# Designing a minibinder against a Pontibacter anti-sigma factor antagonist

The starting design is a helical minibinder of 92 residues that lays its first two helices against an anti-sigma factor antagonist from Pontibacter.

Starting binder: SSEEKADNELFELLLKVLERLFELFDEAHEMLENHPGELSEKEKERLKKYKVYLKDQIEGLIERMKRVPRFKYVEKRYMRRFEKVKREVEEQ

Target: MKQFDVTTEQLGEIAIVRLKGELDASTSPVADTAMSEALKSTSKAVLIDCSALTYISSAGLGAVLSTYHDCNHRSVQLFLYGLQPKIKSVLNILGLEKVIPIATTEKEALYAVNGKAL

Predicted complex (target, then binder):
């Protein structure tokens, strides 16, 4: 069984959810819980750190899309950042790179949610 | 209602991904069925493994989409398409 770890960090009104390992159908409940709790604890933005994310299934993408949707419903910004090239390719093939807000680095994501253009 | 609009937006996003997965599967299957002479044995093996991967992705996404209320109106259609995908993987 491959490990999947999630940690959450609060930076003012911004929550950062850090994903490590493989996000798939078996690990998505852990990710769902963490992202939902992060959204409840913030009023401005949820940033999802994907720099240690090594694999994502379509079920895992479903979890991310549900969170993106929930953020939009609450007028909370969502950004993914740190996507490894393989994961970014999956998003592109599935037509999601233009849909989900993506930044290259944490610094860029923070700039975007604090009102600076990327 | 705003809750209805929200459910429709999520449904449309998930459906877009599901349709793309089916499209990718059909493309790989078509290549194996109609162009085998254009493929090395290693390329055929990779495409067969890719079809298995796509089948698993379709299955996982369908299971998650069952949580979305609007999916019930199209569920039979997509389960039928998925059964065809399963058969086509089993036949290779």
């Amino acid at each position: 069984m491959k490990q999947f770890d999630v940690t959450t960090e609060q930076l003012g009104e911004i929550a950062i959810v850090r994903l490590k390992g493989e996000l798939d159908a078996s690990t998505s409940p852990v990710a769902d819980t963490a992202m939902s709790e992060a959204l409840k604890s913030t009023s401005k933005a949820v940033l999802i750190d994907c720099s240690a994310l090594t694999y994502i299934s379509s079920a895992g993408l479903g979890a991310v899309l549900s969170t993106y949707h929930d953020c939009n419903h609450r007028s909370v910004q969502l950004f993914l950042y740190g996507l490894q090239p393989k994961i970014k390719s999956v998003l592109n093939i599935l037509g999601l790179e233009k849909v989900i807000p993506i930044a290259t680095t944490e610094k860029e994501a923070l700039y975007a949610v604090n009102g600076k253009a990327l | 209602s705003s809750e209805e609009k929200a459910d429709n937006e999520l449904f449309e996003l998930l459906l877009k991904v599901l349709e793309r997965l089916f499209e990718l599967f059909d493309e790989a299957h078509e290549m194996l069925e109609n162009h085998p002479g254009e493929l090395s044995e290693k390329e055929k093996e990779r495409l067969k493994k890719y079809k298995v991967y796509l089948k698993d992705q379709i299955e996982g996404l369908i299971e998650r989409m069952k949580r979305v209320p609007r999916f019930k109106y199209v569920e039979k259609r997509y389960m039928r398409r998925f059964e065809k995908v399963k058969r086509e993987v089993e036949e290779q």

The binder's first helix runs from target His69 past a hydrophobic patch formed by target Leu65, Ile93, Leu94 and Leu96. Its second helix follows the target from Tyr55 to Ser66 and forms salt bridges with target Asp32.

All structures and binding effects here are computed predictions, and none is measured. Each mutant is made from the parent, the best design so far. Residues belong to the binder unless marked as the target's.

## Mutant 1

In the first helix, Leu10 rests on target His69, Glu9 grazes it, and Leu13 brushes target Leu65 and Val99. Is predicted binding worse or better with isoleucine in place of Glu9, lysine in place of Leu10 and methionine in place of Leu13?

Far worse, and no reliable complex emerges. A charge may be unwelcome where Leu10 packs, though the three effects cannot be separated.

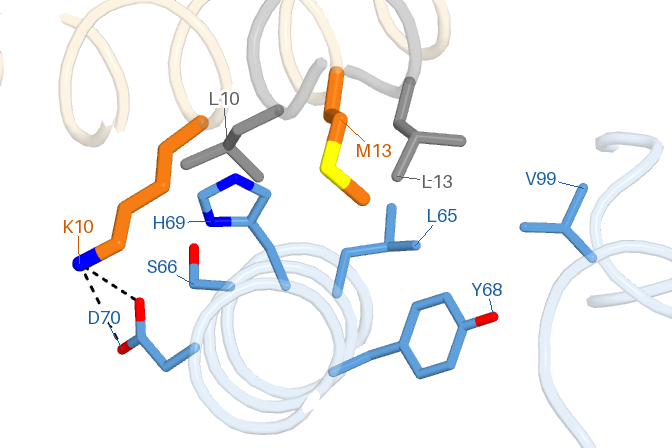
Lys10 and Met13 near target Leu65, His69 and Val99, with old side chains gray, new ones orange and target residues blue. Dashes in these pictures mark polar contacts in a single prediction; the text goes by what most predictions agree on, which may be fewer bonds.

## Mutant 2

Val17 lies against target Leu94 and Leu96. In the second helix, Arg64 covers target Gly62 and Ala63 and makes polar contacts with target Asp32, Gly62 and Ser66. Is modelled binding tighter or looser with alanine in place of Val17 and glutamate in place of Arg64?

Much looser, with no dependable placement. Glutamate may repel target Asp32, while alanine offers less hydrophobic surface.

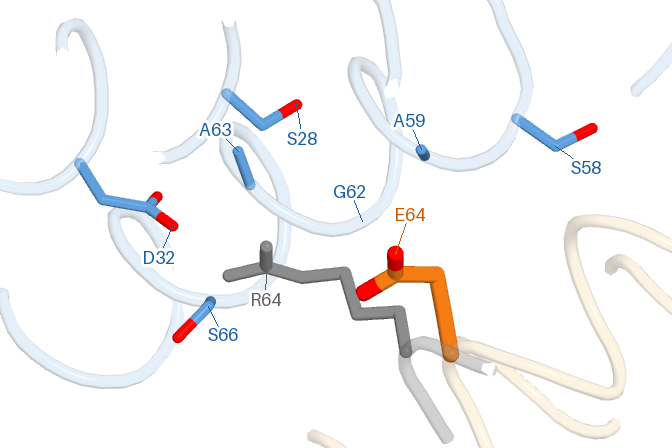
Glutamate in place of Arg64, near target Asp32, Gly62 and Ser66.

## Mutant 3

Ala6 hydrogen-bonds through its backbone to target His69, and Gly60 scarcely reaches target Ser58 and Ala59. With serine in place of Ala6 and glutamate in place of Gly60, would you predict a stronger or weaker binder?

Much stronger, and this becomes the parent. Ser6 adds a hydrogen bond to target His69, while Glu60 lies against target Ala25 and Ala59 and hydrogen-bonds to target Ser57. Either may help by reaching a polar partner that the smaller residue cannot.

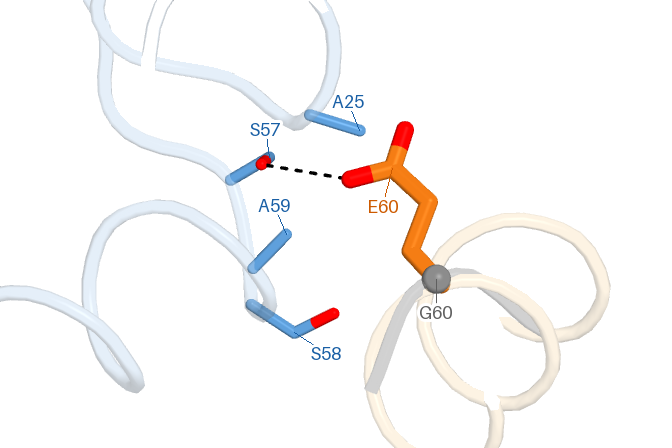
Glutamate in place of Gly60, near target Ala25, Ser57 and Ala59.

## Mutant 4

Glu12 and Lys49 make no lasting target contact, whereas Arg64 spans target Asp32, Gly62, Ala63 and Ser66. What computed outcome would you anticipate from glutamine in place of Glu12, alanine in place of Lys49 and phenylalanine in place of Arg64?

An improvement, and all three carry forward. Phe64 gives up the salt bridge and hydrogen bond but still covers target Gly62 and Ala63, and Glu60 gains a bond to the backbone of target Ala59. A flat ring plausibly suits these small target residues, although its contribution is not isolated.

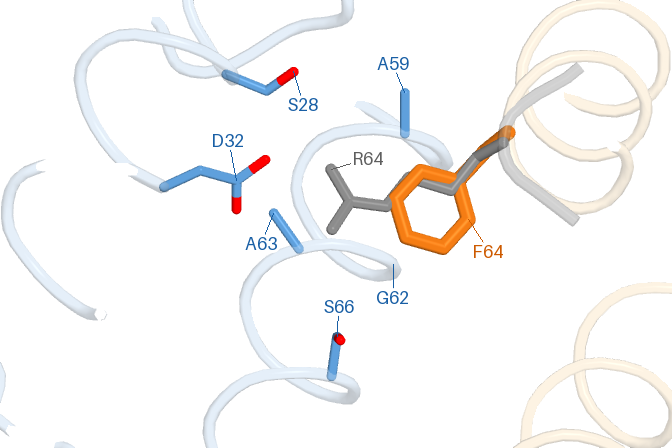
Phenylalanine in place of Arg64, near target Asp32, Gly62 and Ala63.

## Mutant 5

Leu24 touches target Ile93, and Phe64 covers target Gly62 and Ala63. Do arginine in place of Leu24 and tryptophan in place of Phe64 strengthen the predicted hold?

No, it gets far weaker. Arg24 still touches target Ile93, and Trp64 extends to target Ala59 and Ser66. The added contacts do not explain the loss; a charge beside isoleucine or an oversized ring might.

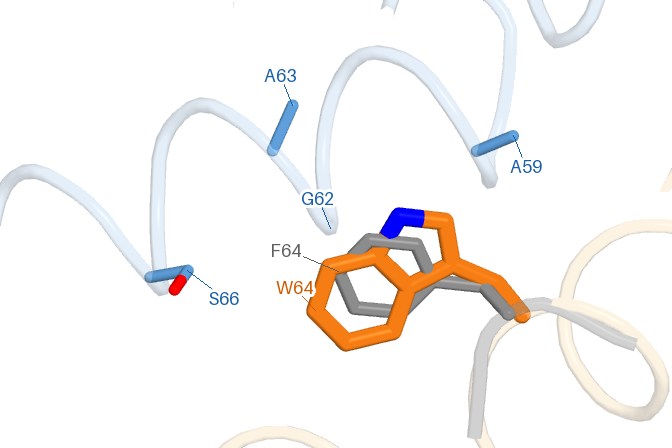
Tryptophan in place of Phe64, near target Ala59, Gly62, Ala63 and Ser66.

## Mutant 6

Asp7 and Glu9 skim target His69, and Tyr53 skims target Tyr55. Good or bad for predicted binding: tyrosine in place of Asp7, leucine in place of Glu9 and valine in place of Tyr53?

Very bad. Tyr7 remains marginal, while Leu9 and Val53 lose touch with the target. Contacts appear elsewhere, including Val17 with target Leu94, so the interface offers no clear explanation.

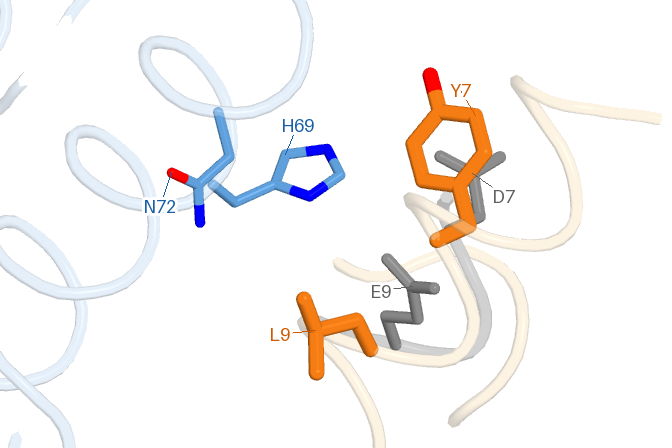
Tyr7 and Leu9 in place of Asp7 and Glu9, near target His69 and Asn72.

## Mutant 7

Phe11 has no steady target partner. Gln57 leans on target Ser57 and hydrogen-bonds to target Tyr55 and Ser58. Is computed binding worse or better with tyrosine in place of Phe11 and aspartate in place of Gln57?

Worse. Asp57 bonds to target Ser58 and Tyr53 takes over the bond to target Tyr55, but Glu60 loses target Ala59. A shorter, charged side chain near Glu60 may unsettle this polar network.

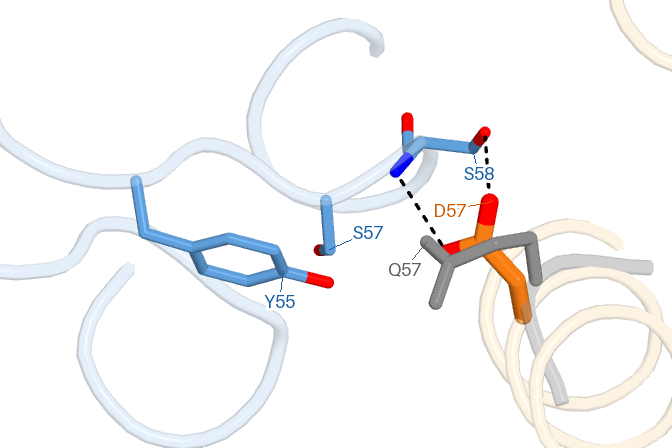
Aspartate in place of Gln57, near target Tyr55, Ser57 and Ser58.

## Mutant 8

Leu10 now sits against target Leu65, Ser66 and His69, while Gln57 bonds to target Tyr55 and Ser58. Should we expect tighter or looser binding with phenylalanine in place of Leu10 and tyrosine in place of Gln57?

Far looser. Phe10 keeps the same partners, and Tyr57 trades target Tyr55 for the backbone of target Ile56. Leu14 loses target Leu65 and Phe64 loses target Ala63, suggesting that the added bulk shifts the helices.

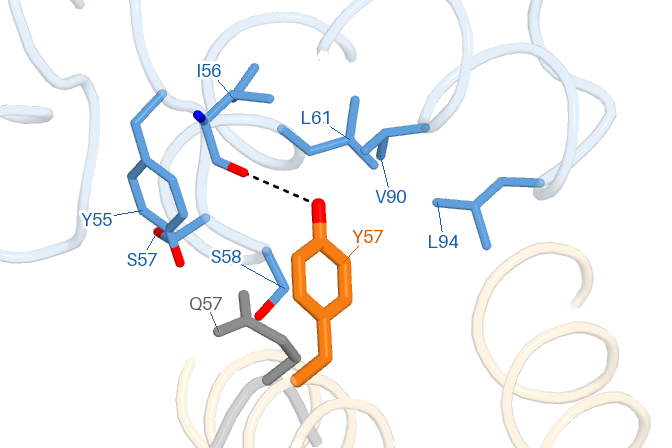
Tyrosine in place of Gln57, near target Tyr55, Ile56 and Ser58.

## Mutant 9

Leu10 meets target Leu65, Ser66 and His69. Arg20 bonds to the backbone of target Ile93 and lies along target Leu94, and Glu60 bonds to target Ser57 and Ala59. Would tryptophan in place of Leu10, isoleucine in place of Arg20 and aspartate in place of Glu60 give a stronger or weaker predicted binder?

Much weaker, with no convincing bound arrangement. Isoleucine's side chain cannot hydrogen-bond, and tryptophan's bulk or aspartate's shorter reach may add to the cost.

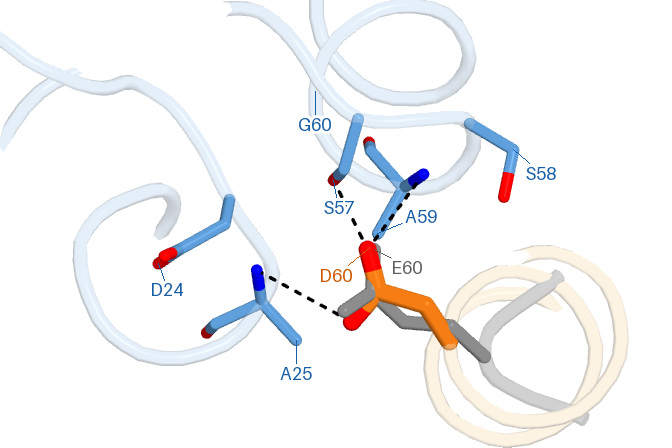
Aspartate in place of Glu60, near target Ala25, Ser57 and Ala59.

## Mutant 10

Asp7 grazes target His69, Leu21 meets target Leu94, and Glu60 touches target Ala25, Ser57 and Ala59. What prediction would you anticipate for glycine in place of Asp7, threonine in place of Leu21 and aspartate in place of Glu60?

A steep decline. Gly7 loses contact, yet Thr21 still meets target Leu94 and Asp60 hydrogen-bonds to the old partners of Glu60. The contacts explain little, but glycine and threonine may destabilize the first helix.

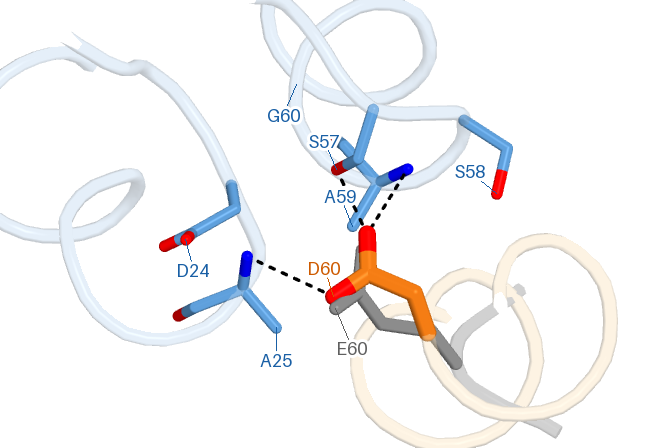
Aspartate in place of Glu60, beside target Ala25, Ser57 and Ala59.

## Mutant 11

Leu10 contacts target Leu65, Ser66 and His69, Val17 contacts target Leu96, and Glu60 bonds to target Ser57 and Ala59. Do methionine in place of Leu10, isoleucine in place of Val17 and alanine in place of Glu60 strengthen the modelled grip?

No, it weakens greatly, and the binder's position becomes uncertain. Losing glutamate's hydrogen bonds is a plausible cause, though the two milder mutations may contribute.

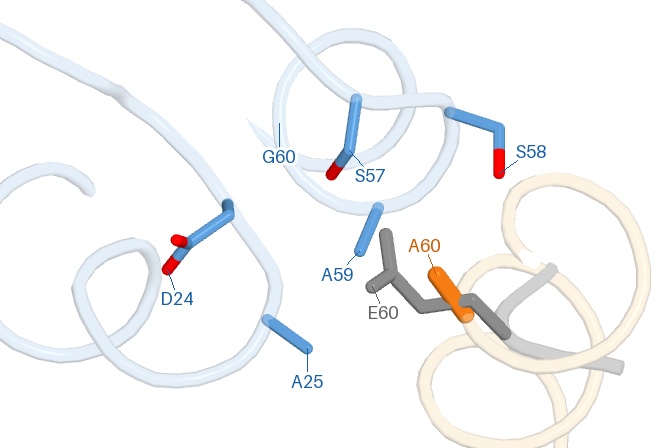
Alanine in place of Glu60, near target Ala25, Ser57 and Ala59.

## Mutant 12

Leu10 and Glu60 have the partners just described, and Leu61 presses on target Ser58, bonding to it through the backbone. Good or bad for computed binding: isoleucine in place of Leu10, glutamine in place of Glu60 and phenylalanine in place of Leu61?

Very bad. Ile10 retains only target His69, Gln60 merely rests on target Ala59, and Phe61 switches to target Leu65. Both helices appear to fit less well.

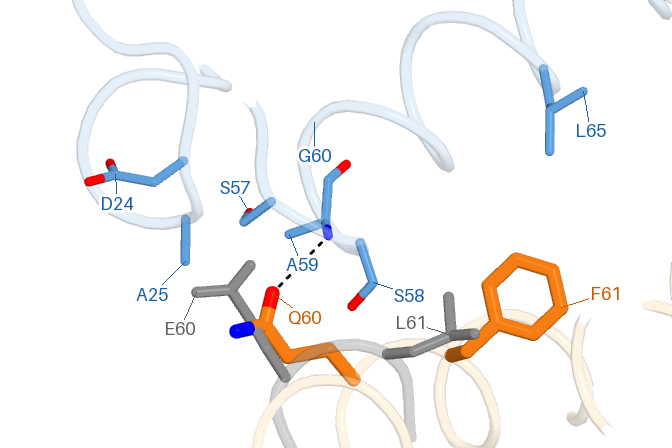
Gln60 and Phe61 in place of Glu60 and Leu61, near target Ser58, Ala59 and Leu65.

## Mutant 13

Ser2 has no regular target contact, Gln57 bonds to target Tyr55 and Ser58, and Phe64 covers target Gly62 and Ala63. Is predicted binding tighter or looser with histidine in place of Ser2, asparagine in place of Gln57 and valine in place of Phe64?

Much looser. His2 gains a hydrogen bond to target His73, but Asn57 misses target Tyr55 and Val64 touches only target Ala59. Shortening two central side chains probably outweighs the peripheral gain.

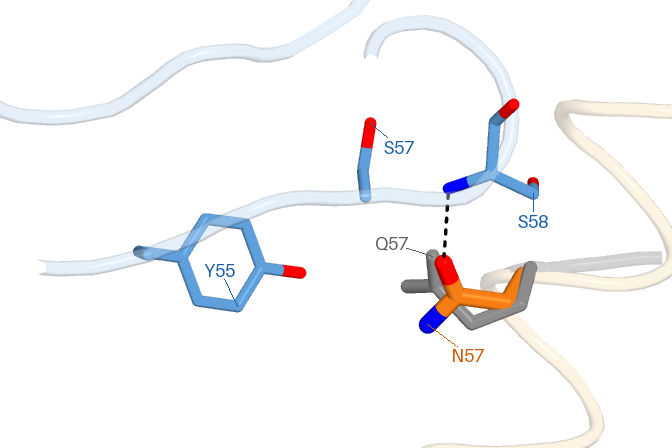
Asparagine in place of Gln57, near target Tyr55, Ser57 and Ser58.

## Mutant 14

Leu47 in the second helix and Glu83 in the third lack steady target contacts. With tyrosine in place of Leu47 and asparagine in place of Glu83, would you predict a stronger or weaker binder?

Neither; it is comparable, and the parent stays. The new residues also leave the target alone, which likely explains the result.

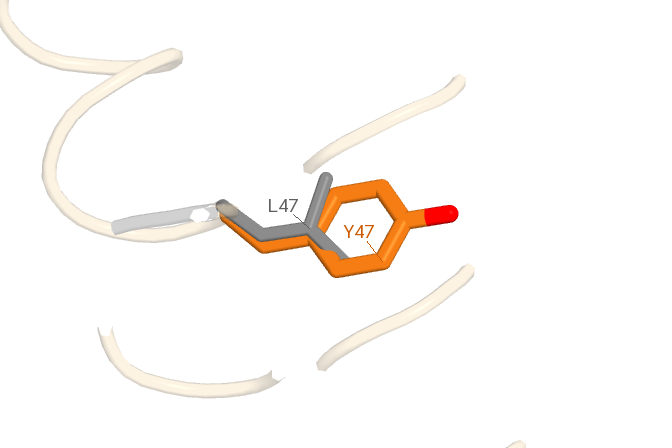
Tyrosine in place of Leu47, with no target residue close enough to draw.

## Mutant 15

Gln57 and Leu61 both engage target Ser58, while Phe64 covers target Gly62 and Ala63. What modelled outcome would you anticipate from arginine in place of Gln57, glycine in place of Leu61 and tyrosine in place of Phe64?

A large decline, without a trustworthy complex. Glycine removes a packing side chain and may loosen the helix, while either larger residue could crowd the site.

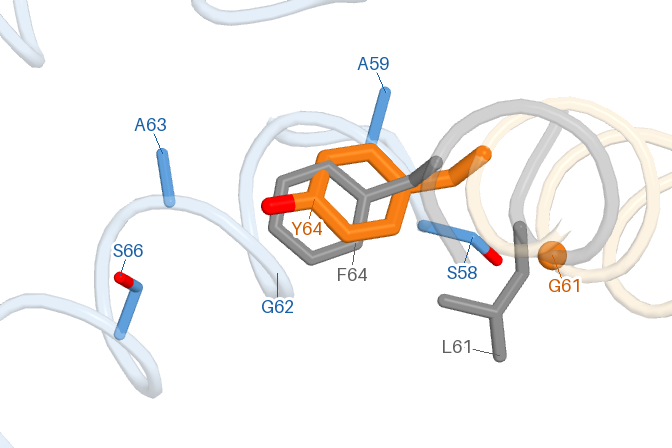
Tyr64 and Gly61 in place of Phe64 and Leu61, near target Ser58, Gly62 and Ala63.

## Mutant 16

Arg20 bonds to the backbone of target Ile93, and Leu61 rests on target Ser58. Do glutamate in place of Arg20 and glutamate in place of Leu61 strengthen predicted binding?

No, it becomes far weaker, and the binder cannot be placed reliably. Glutamate cannot donate arginine's hydrogen bond to a backbone carbonyl, and burying a charge at position 61 may be costly.

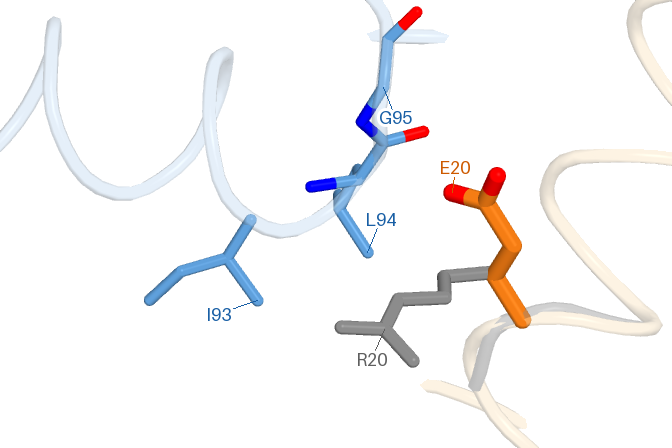
Glutamate in place of Arg20, with the mutant laid onto the parent's pose near target Ile93, Leu94 and Gly95.

## Mutant 17

Leu15 and Lys16 make no persistent target contact, while Leu61 rests on target Ser58. Good or bad for modelled binding: alanine in place of Leu15, proline in place of Lys16 and methionine in place of Leu61?

Good, and all three carry forward. Met61 preserves the contacts with target Ser58. Ser6 gains target His73 and Leu13 gains target Tyr68, while Leu10 loses target Leu65. Proline usually disrupts helices and may reposition this one, but flexible methionine could equally account for the gain.

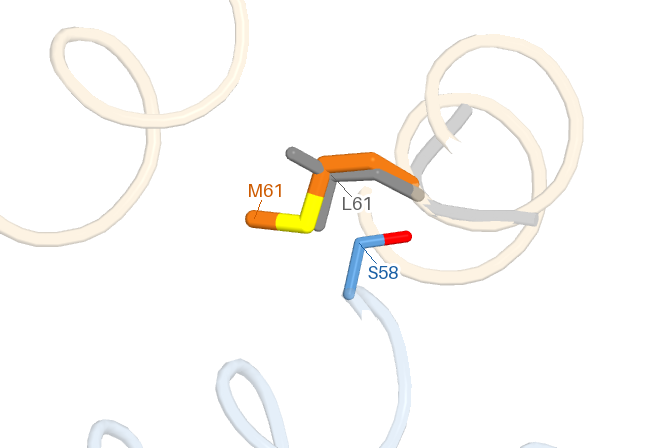
Methionine in place of Leu61, beside target Ser58.

## Mutant 18

Gln57 leans on target Ser57 and bonds to target Ser58, and Glu60 touches target Ala25, Ser57 and Ala59. Is predicted binding worse or better with methionine in place of Gln57 and aspartate in place of Glu60?

Worse. Met57 still packs but loses the side-chain hydrogen bond, Asp60 keeps only target Ser57, and Ser6 loses target His73. Both polarity and reach seem to matter here.

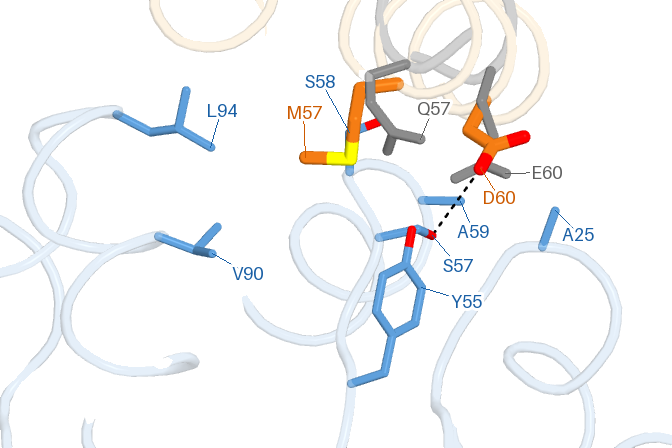
Met57 and Asp60 in place of Gln57 and Glu60, near target Ala25, Ser57, Ser58 and Ala59.

## What this target wants

The best design is mutant 17, predicted to bind far better than the start, with a confidently modelled interface. It carries Ser6, Gln12, Ala15, Pro16, Ala49, Glu60, Met61 and Phe64.

Final binder: SSEEKSDNELFQLLAPVLERLFELFDEAHEMLENHPGELSEKEKERLKAYKVYLKDQIEEMIEFMKRVPRFKYVEKRYMRRFEKVKREVEEQ

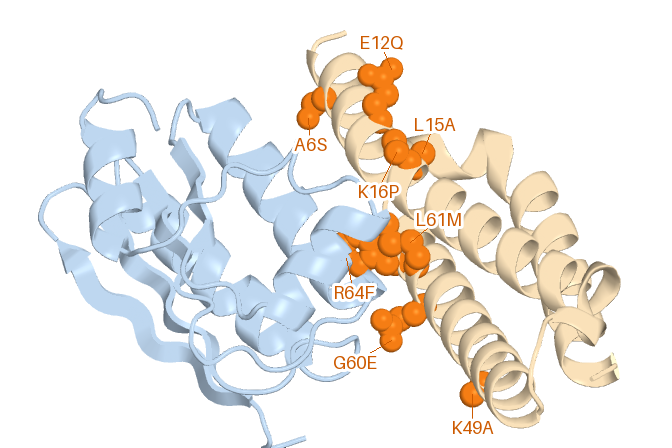
The final complex, with the target pale blue, the binder pale orange and side chains that differ from the start as orange spheres.

On the second helix, the predictions favor long polar side chains, Gln57 and Glu60, that hydrogen-bond around target Ser57 to Ala59. They also favor methionine or leucine at position 61 and phenylalanine at 64, over target Gly62 and Ala63. Arg67, never mutated, retains a salt bridge to target Asp32.

On the first helix, they favor a small polar Ser6 beside target His69 and His73, aliphatic residues at positions 10, 13, 14, 17, 21 and 24, and Arg20 bonded to the backbone of target Ile93.

Because the mutations come in groups, each preference is an inference. With that caution, the predictions argue against shortening residues 57 or 60, adding aromatic bulk at 10, 57 or 61, enlarging or shrinking Phe64, and placing acids at 20, 61 or 64.